Target, DUF3990 domain-containing protein: MHHLTTTFVLGYHGCDESVAESLIAGKNFQNSANEYDWLGAGVYFWESNPRRGLEFANEAAKRNGSKIKKPAVIGAVIDLGYCLDLLSSAGVDAVAAAYESFLKLCEKNENRLPRNEVGEDLLLRKLDCAVINHLHYVREISDLAPFDAVRGVFLEGQRIYENSGFRSKTHIQLCVRNHESIKGVFRVPDEHLNAR

Starting minibinder: SLKELRQMLISKDGEIKAMIIYLNEKGKFGFSIEKADGEVLKIEKDSLEDLRKEIGIKLPEFVDKKTAKEQFEEISKLLDAFQEIVELYS

In silico complex, binder last:
């Protein structure tokens, strides 16, 4: 494994304030399993990015039927463990192979592929979600260990200057599948949430 | 500033109710562990190194020695993480 002296990463989870308080009090996290959750079913975090975690909660609170009434963010200490890391060639190769397997299954069953959609940023990633879920399904039926977490770079937003390779809302997301990987929780100081 | 880090997955048999690493109002490093029966071990030291050493001494006396050995490795990693988080938010 390509690790520094500590194996933990910091993750930030956007949620309702009541959920944040329950987590601080020792309650368990709950999985997200929406069909557009691009890294599959699990607990989602923004790596090293408390403001984007809070921005997500703010945006989610505006949607019809949202359970988020008072947006909040909580910090977590995460041991990635056995990680499907899309920042690595091995991770990319594994996901690409899972896509080819999923494509063959869809063709055999005459099912249409799900689509990634919503703008240039592909904000709803049903295809990616289905591929990651298929990867884990194949591992399960093959008696292979599931990944503890999935890690990916979400390219999003406008170029930050003309001809820039950087995008303004690019971030790293973690999908934690093994809840034992979440080693601790902490409150994020307000001064680190309101910096503009 | 960061005041506490609460450990998740404290005990599979439910013996341990809570385990918290924190800074007190004087900026000393603290460790608190509470059993399901309400018994509490609480340690505060000026440095995380001193805190780690004292946890190593007192934890086996507070819980059974097998549990203490298993938990101490995890606690030690969380102490290192806590120091980095405190520095990040200081």
């Amino acid at each position: 494994m390509h690790h520094l002296t500590t194996t933990f990463v910091l993750g930030y989870h956007g949620c309702d304030e009541s959920v944040a308080e329950s987590l601080i009090a020792g309650k368990n996290f709950q999985n997200s399993a929406n069909e557009y959750d691009w890294l599959g079913a699990g607990v989602y975090f923004w790596e090293s990015n408390p403001r984007r975690g809070l921005e997500f909660a703010n945006e989610a609170a505006k949607r019809n039927g949202s359970k988020i009434k008072k947006p909040a963010v909580i910090g977590a200490v995460i041991d990635l463990g056995y990680c499907l890391d899309l920042l690595s060639s091995a991770g990319v190769d594994a996901v690409a192979a899972a896509y080819e397997s999923f494509l063959k299954l869809c063709e055999k069953n005459e099912n249409r592929l799900p689509r990634n959609e919503v703008g240039e940023d592909l904000l709803l990633r049903k295809l990616d979600c289905a591929v990651i879920n298929h990867l884990h399904y194949v591992r399960e039926i093959s008696d292979l260990a599931p990944f503890d977490a999935v890690r990916g770079v979400f390219l999003e937003g406008q170029r930050i200057y003309e001809n820039s390779g950087f995008r303004s809302k690019t971030h790293i997301q973690l999908c934690v599948r093994n809840h034992e990987s979440i080693k601790g929780v902490f409150r994020v100081p307000d001064e680190h949430l309101n910096a503009r | 500033s960061l005041k506490e880090l609460r450990q998740m997955l404290i005990s599979k048999d439910g013996e341990i109710k809570a385990m918290i690493i924190y800074l007190n109002e004087k900026g000393k490093f603290g460790f608190s562990i509470e059993k399901a029966d309400g018994e509490v071990l609480k340690i505060e030291k000026d440095s995380l190194e001193d805190l780690r050493k004292e946890i190593g001494i007192k934890l086996p006396e507070f819980v059974d020695k097998k549990t203490a050995k298993e938990q101490f490795e995890e606690i030690s990693k969380l102490l290192d993480a806590f120091q980095e988080i405190v520095e990040l938010y200081s």

Every structure here, and every gain, loss or lack of change, is computed rather than measured.

## Step 1: Leu88

Q: What happens on mutating binder leucine 88 to alanine, in helix 2?

A: The modelled interaction gets weaker, so the starting design remains the parent. Leu88 grazes target Leu10, Tyr12 and His192, whereas alanine grazes only His192. Although binder Tyr89 gains a backbone hydrogen bond with His192, even light hydrophobic cover seems useful here.

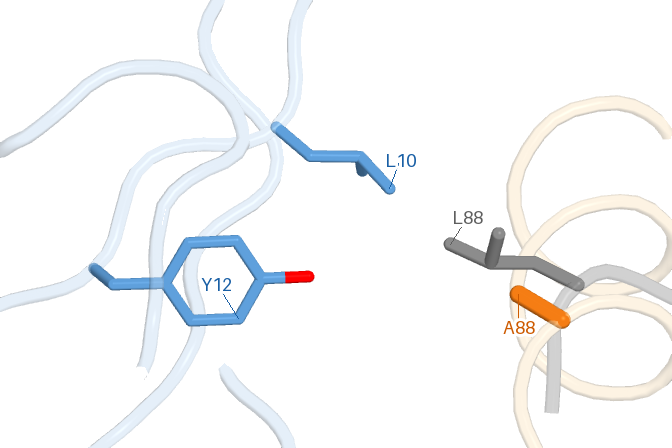
Leucine 88 to alanine, with the old side chain gray, the new one orange, and target Leu10 and Tyr12 blue. Throughout, dashed lines are the polar contacts of just the one model drawn; the text follows the consensus of the predictions, so the two can differ.

## Step 2: Ser1

Q: What does serine 1 to aspartate do at the binder's N-terminus?

A: The modelled interaction is about the same, and the parent stays. Ser1 has a backbone hydrogen bond with target Glu191, while aspartate makes no lasting contact, suggesting that the bond contributes little.

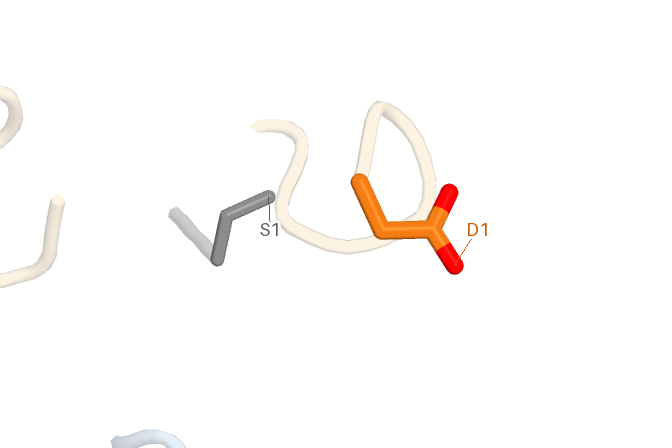
Serine 1 to aspartate, with the old binder overlaid on the new pose and no target residue near enough to draw.

## Step 3: Ser1

Q: And serine 1 to tyrosine?

A: Predicted strength again holds level, and serine is kept. The bond with target Glu191 goes, and the binder shifts, bringing its Lys12 near the like charge of target Lys183. The ring finds no steady partner.

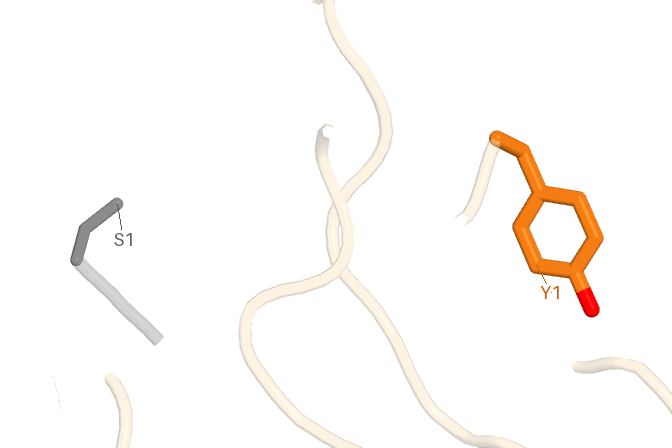
Serine 1 to tyrosine, with the old binder overlaid on the new pose and no target residue in range.

## Step 4: Glu4

Q: How does glutamate 4 to serine, in strand 1, fare?

A: It weakens the modelled interaction and is dropped. Glu4 brushes target Val185 and Phe186; in a shifted pose, serine brushes Lys183 and Gly184. Binder residues 5 to 7 gain contacts with Lys183, but binder Leu5 leaves Phe186, and binder Glu74 loses its packing and salt bridge with Lys183. The strand appears to slide into a poorer alignment.

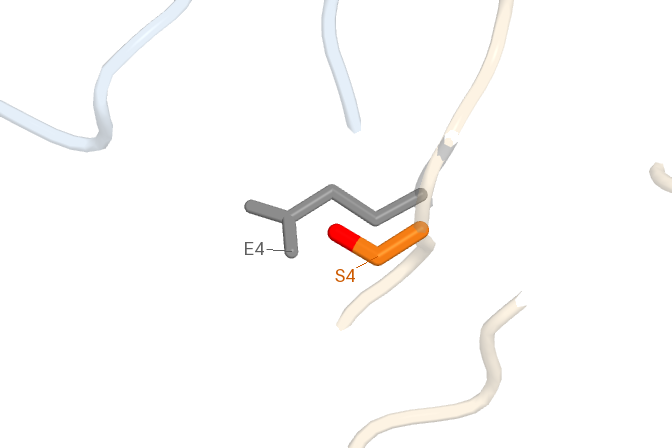
Glutamate 4 to serine, with the old binder superimposed on the new pose and no target residue drawn.

## Step 5: Ile85

Q: What follows from isoleucine 85 to tyrosine, in helix 2?

A: The modelled interaction gets much weaker, so isoleucine stays. Ile85 rests against target Leu10 and Phe186. Tyrosine keeps Phe186, reaches Pro189 and His192 and hydrogen-bonds to the Arg187 backbone, but gives up Leu10 as the binder moves. Its bulk probably disturbs the seating of the helix.

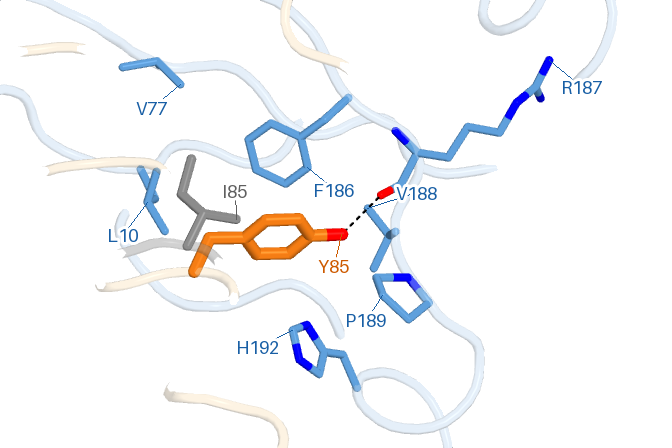
Isoleucine 85 to tyrosine, among target Leu10, Phe186, Arg187, Pro189 and His192.

## Step 6: Gln7

Q: What about glutamine 7 to proline, in strand 1?

A: The modelled interaction gets stronger, and this variant becomes the parent. Both residues only skim target Lys183 and Gly184, but binder Arg6 now packs against target Ile24. Proline restricts the backbone and may hold the strand in a suitable shape.

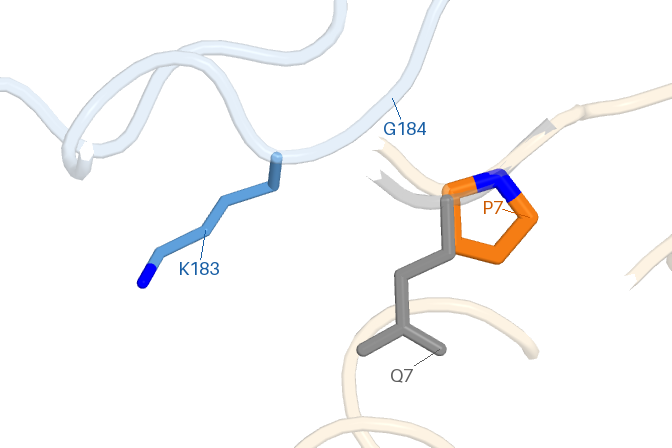
Glutamine 7 to proline, beside target Lys183 and Gly184.

## Step 7: Leu78

Q: How does leucine 78 to phenylalanine, in helix 2, compare with the parent?

A: Its modelled interaction is much weaker, and leucine is retained. Either side chain lies against target Phe8 and Lys183, but binder Leu5 loses target Val185 and binder Met8 loses target Ile182. The larger ring may loosen the packing along the strand.

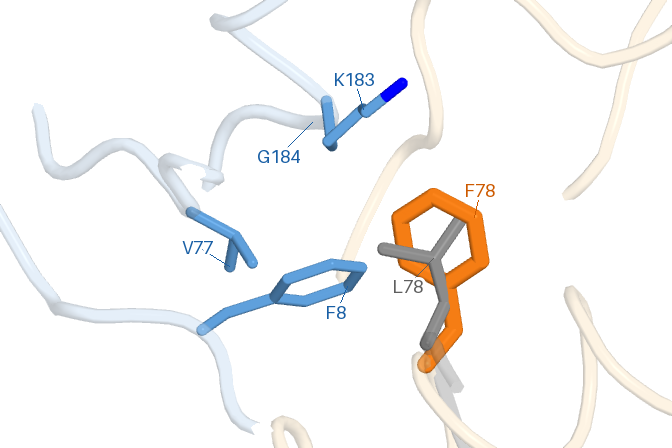
Leucine 78 to phenylalanine, with target Phe8, Val77, Lys183 and Gly184.

## Step 8: Leu5

Q: What is the effect of leucine 5 to tyrosine, in strand 1?

A: The modelled interaction weakens sharply, and the parent stands. Leu5 nestles against target Val77, Gly184, Val185 and Phe186; tyrosine retains only Phe186. Binder Arg6 also loses target Ile24, and binder Met8 loses target Phe29 and Ile182. A hydroxyl-tipped ring may be too long or too polar for this nonpolar patch.

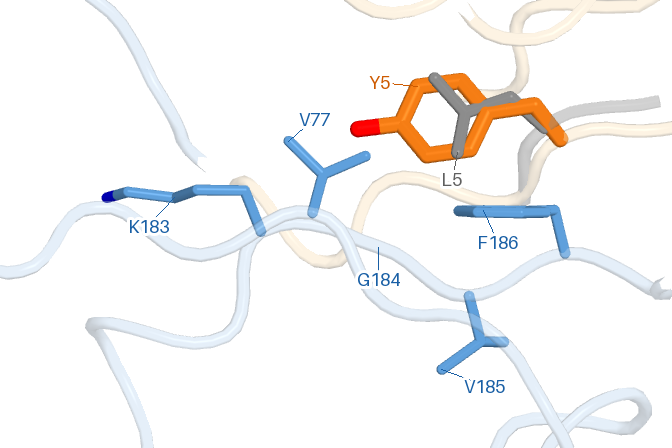
Leucine 5 to tyrosine, with target Val77 and Lys183 through Phe186.

## Step 9: Leu78

Q: What does leucine 78 to tyrosine do?

A: It gives a weaker modelled interaction and is set aside. Tyrosine keeps target Phe8 and Lys183 and adds a hydrogen bond to the Lys183 backbone. However, binder Leu5 and Met8 both lose target Val185, and Met8 loses target Ile182. The new bond may partly offset the ring's bulk, which would explain a smaller loss than with phenylalanine.

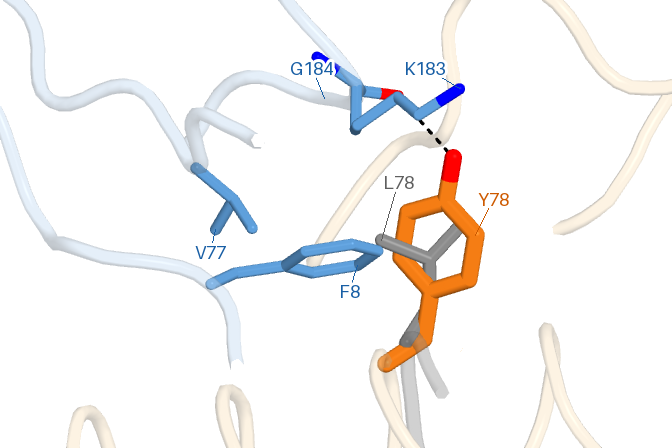
Leucine 78 to tyrosine, near target Phe8, Val77, Lys183 and Gly184.

## Step 10: Arg6

Q: How does arginine 6 to phenylalanine, in strand 1, turn out?

A: The modelled interaction gets weaker, so arginine remains. Arg6 leans on target Ile24 and pairs backbone to backbone with target Val185. Phenylalanine holds neither contact, and binder Met8 loses target Ile182. The side chain apparently helps position the backbone for pairing.

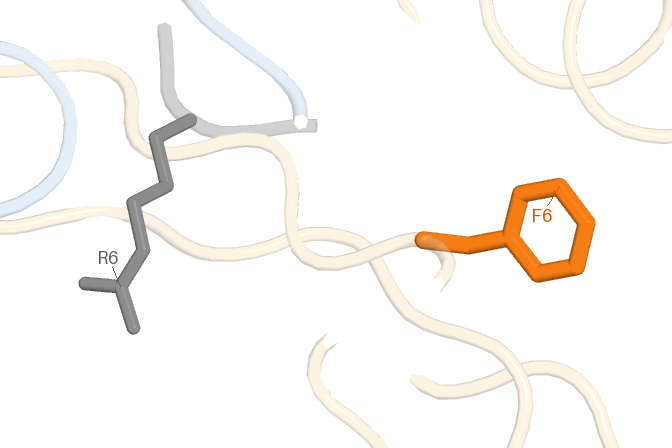
Arginine 6 to phenylalanine, with the old binder overlaid on the new pose and no target residue close enough to show.

## Step 11: Lys77

Q: What comes of lysine 77 to arginine, in helix 2?

A: The modelled interaction is essentially unchanged, and lysine stays. Both residues contact target Phe8, and arginine adds a salt bridge to target Asp79. Competition from water may limit that bridge's value.

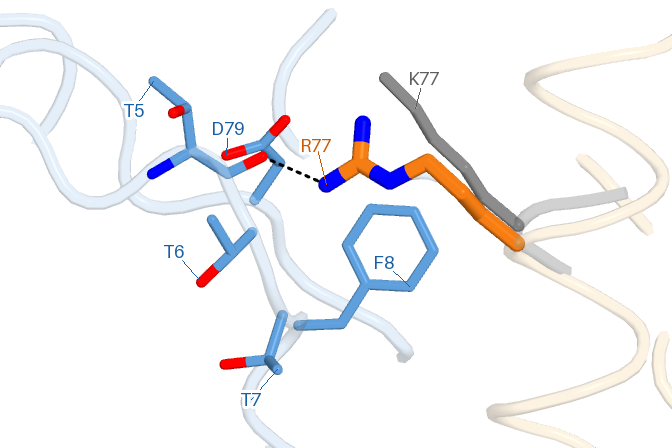
Lysine 77 to arginine, with target Thr5 through Phe8 and Asp79.

## Step 12: Arg6

Q: What happens with arginine 6 to glutamate?

A: The modelled interaction becomes much weaker, and the mutation is dropped. Packing with target Ile24 and backbone pairing with Val185 give way to a glancing contact with Arg187. The binder shifts: its Ser1 bonds with target Glu191, but its Leu5 loses target Gly184 and Val185, and its Met8 loses target Phe29. As with phenylalanine, lost strand pairing is a likely cause.

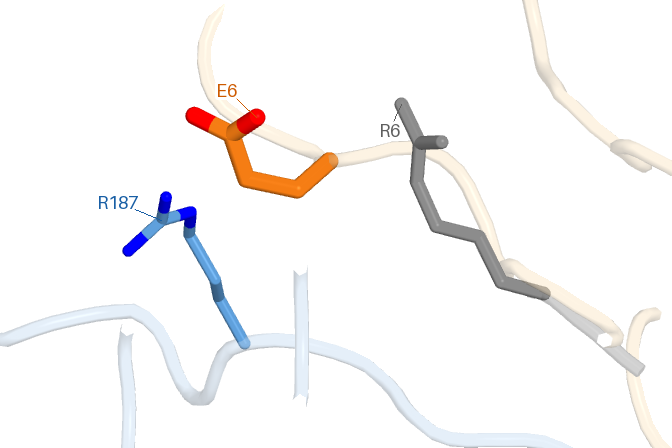
Arginine 6 to glutamate near target Arg187, with the old binder overlaid on the new pose.

## Step 13: Leu9

Q: How does leucine 9 to asparagine, in the loop after strand 1, fare?

A: It strengthens the modelled interaction and joins Pro7 in the parent. Leucine has no stable contact, whereas asparagine hydrogen-bonds to the backbone of target His179 and Ile182 and packs against Glu180. A small amide seems well suited to these backbone groups. Nearby, binder Arg6 gains a bond to the target Ile24 backbone, binder Ala81 replaces Lys77 against target Phe8, and binder Met8 loses packing with target Ile182 and Lys183.

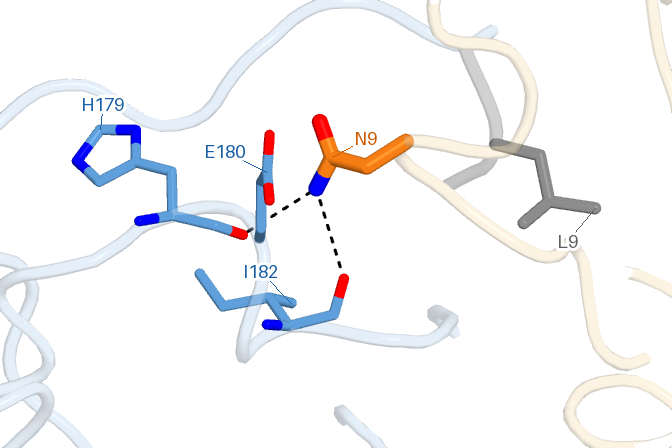
Leucine 9 to asparagine, with target His179, Glu180 and Ile182.

## Step 14: Glu84

Q: What does glutamate 84 to arginine do in helix 2?

A: Predicted strength stays about level, so glutamate is kept. Glu84 bonds to the target His3 backbone and touches Leu10; arginine lies against target Phe8 instead, and binder Arg6 loses its bond to target Ile24. The gains and losses may roughly cancel.

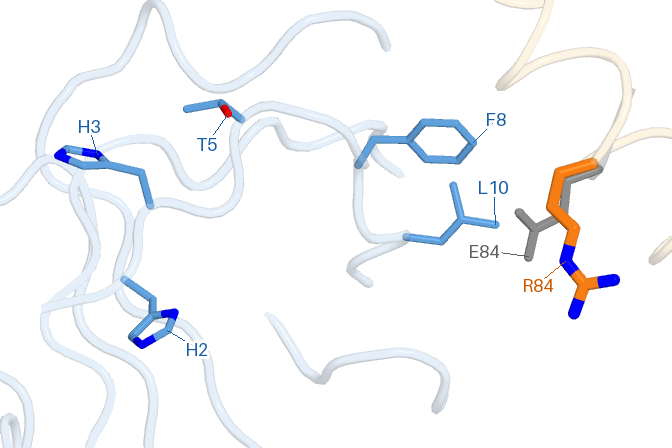
Glutamate 84 to arginine, with target His2, His3, Thr5, Phe8 and Leu10.

## Step 15: Lys3

Q: What about lysine 3 to leucine, in strand 1?

A: The modelled interaction gets stronger, and Leu3 is carried forward. Lysine has no consistent partner, while leucine meets target Pro189, and binder Tyr89 gains packing with target Phe186. The mutation probably extends the hydrophobic interface.

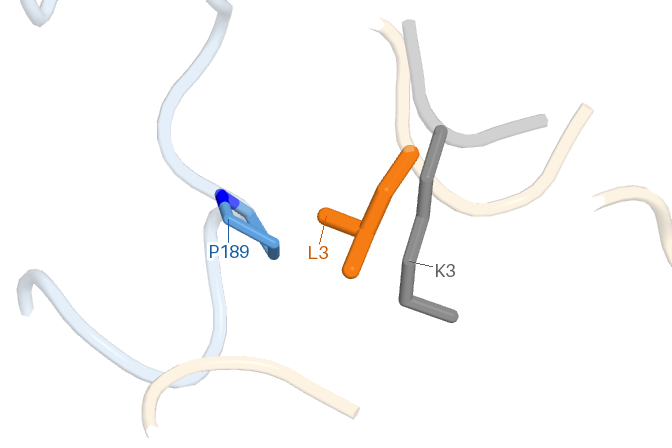
Lysine 3 to leucine, beside target Pro189.

## Step 16: Leu5

Q: How does leucine 5 to phenylalanine compare?

A: There is no clear change in the modelled interaction, and leucine stays. Phenylalanine keeps target Val77, Gly184, Val185 and Phe186, while binder Arg6 gains target Ala25 and binder Leu78 loses target Lys183. This points to the hydroxyl as tyrosine's problem in step 8, although the parents differ.

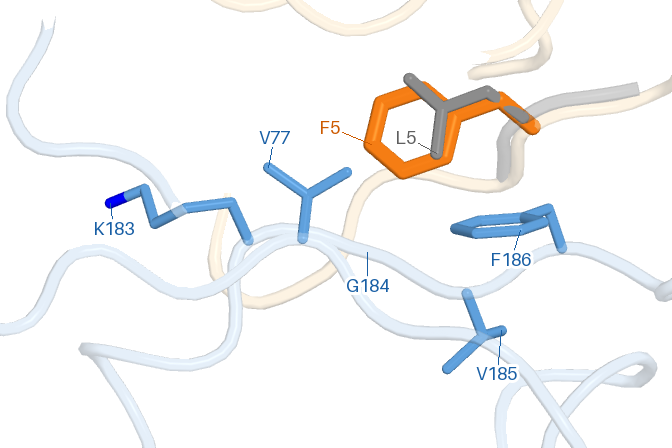
Leucine 5 to phenylalanine, with target Val77 and Lys183 through Phe186.

## Step 17: Ile85

Q: What follows from isoleucine 85 to tryptophan?

A: A weaker modelled interaction leaves the parent in place. Tryptophan keeps target Leu10 and Phe186 and adds Pro189 and His192, and binder Leu78 gains target Phe8. Yet binder Leu5 loses target Val185 and Phe186, and binder Tyr89 loses its hydrogen bond to target Tyr12. Again, a large ring seems to disturb the surrounding fit.

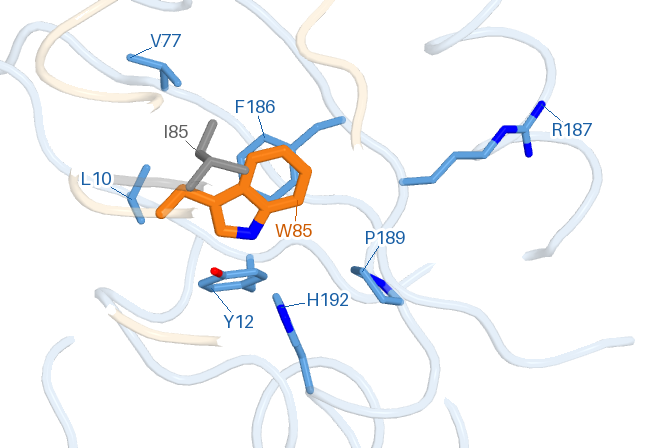
Isoleucine 85 to tryptophan, among target Leu10, Tyr12, Phe186, Pro189 and His192.

## Step 18: Asn9

Q: What is the effect of asparagine 9 to histidine?

A: The modelled interaction remains much the same, and asparagine is retained. Histidine keeps the bond to the target His179 backbone and the Glu180 contact, but lacks the bond to Ile182, and binder Met8 loses target Val185. New packing against His179 may compensate.

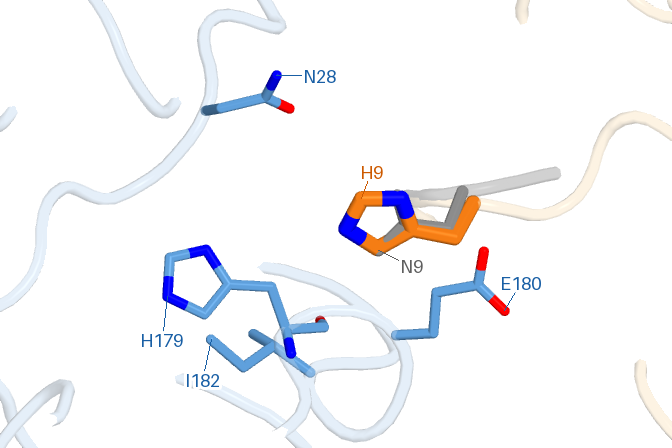
Asparagine 9 to histidine, with target Asn28, His179, Glu180 and Ile182.

## What the predictions favor

The best design combines glutamine 7 to proline, leucine 9 to asparagine and lysine 3 to leucine. Its modelled interaction is much stronger than the starting design's, and its interface is predicted with confidence.

Final sequence: SLLELRPMNISKDGEIKAMIIYLNEKGKFGFSIEKADGEVLKIEKDSLEDLRKEIGIKLPEFVDKKTAKEQFEEISKLLDAFQEIVELYS

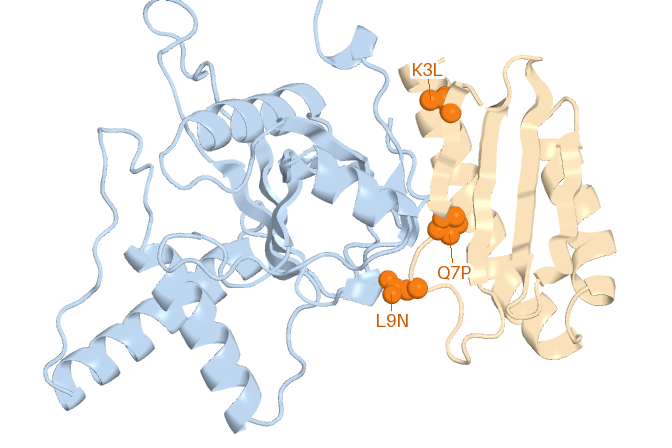
The whole final complex, with the target pale blue, the binder pale orange and the side chains that differ from the start as orange spheres.

The predictions favor a binder that pairs with the target's strand, through backbone hydrogen bonds from binder Arg6 to target Val185 and from binder Met8 to target Lys183. Along this binder segment, they prefer hydrophobic leucine at 3, leucine or phenylalanine at 5, arginine at 6 and proline at 7. Position 9 suits a polar side chain that can bond to the target backbone, such as asparagine or histidine.

On binder helix 2, they favor medium-sized aliphatic residues: Leu78 against target Lys183, Ile85 against target Leu10 and Phe186, and Leu88 at the fringe. Binder Glu74 forms a salt bridge with target Lys183, binder Ala81 meets target Phe8 and Val77, and binder Tyr89 bonds to target Tyr12 while covering Phe186, Val188, Pro189 and His192, though no step tests these three positions.

The mutations tried at binder positions 1, 77 and 84 make little predicted difference. The models disfavor aromatic rings at 78 and 85, tyrosine at 5, phenylalanine or glutamate at 6, and shortening Glu4 to serine or Leu88 to alanine.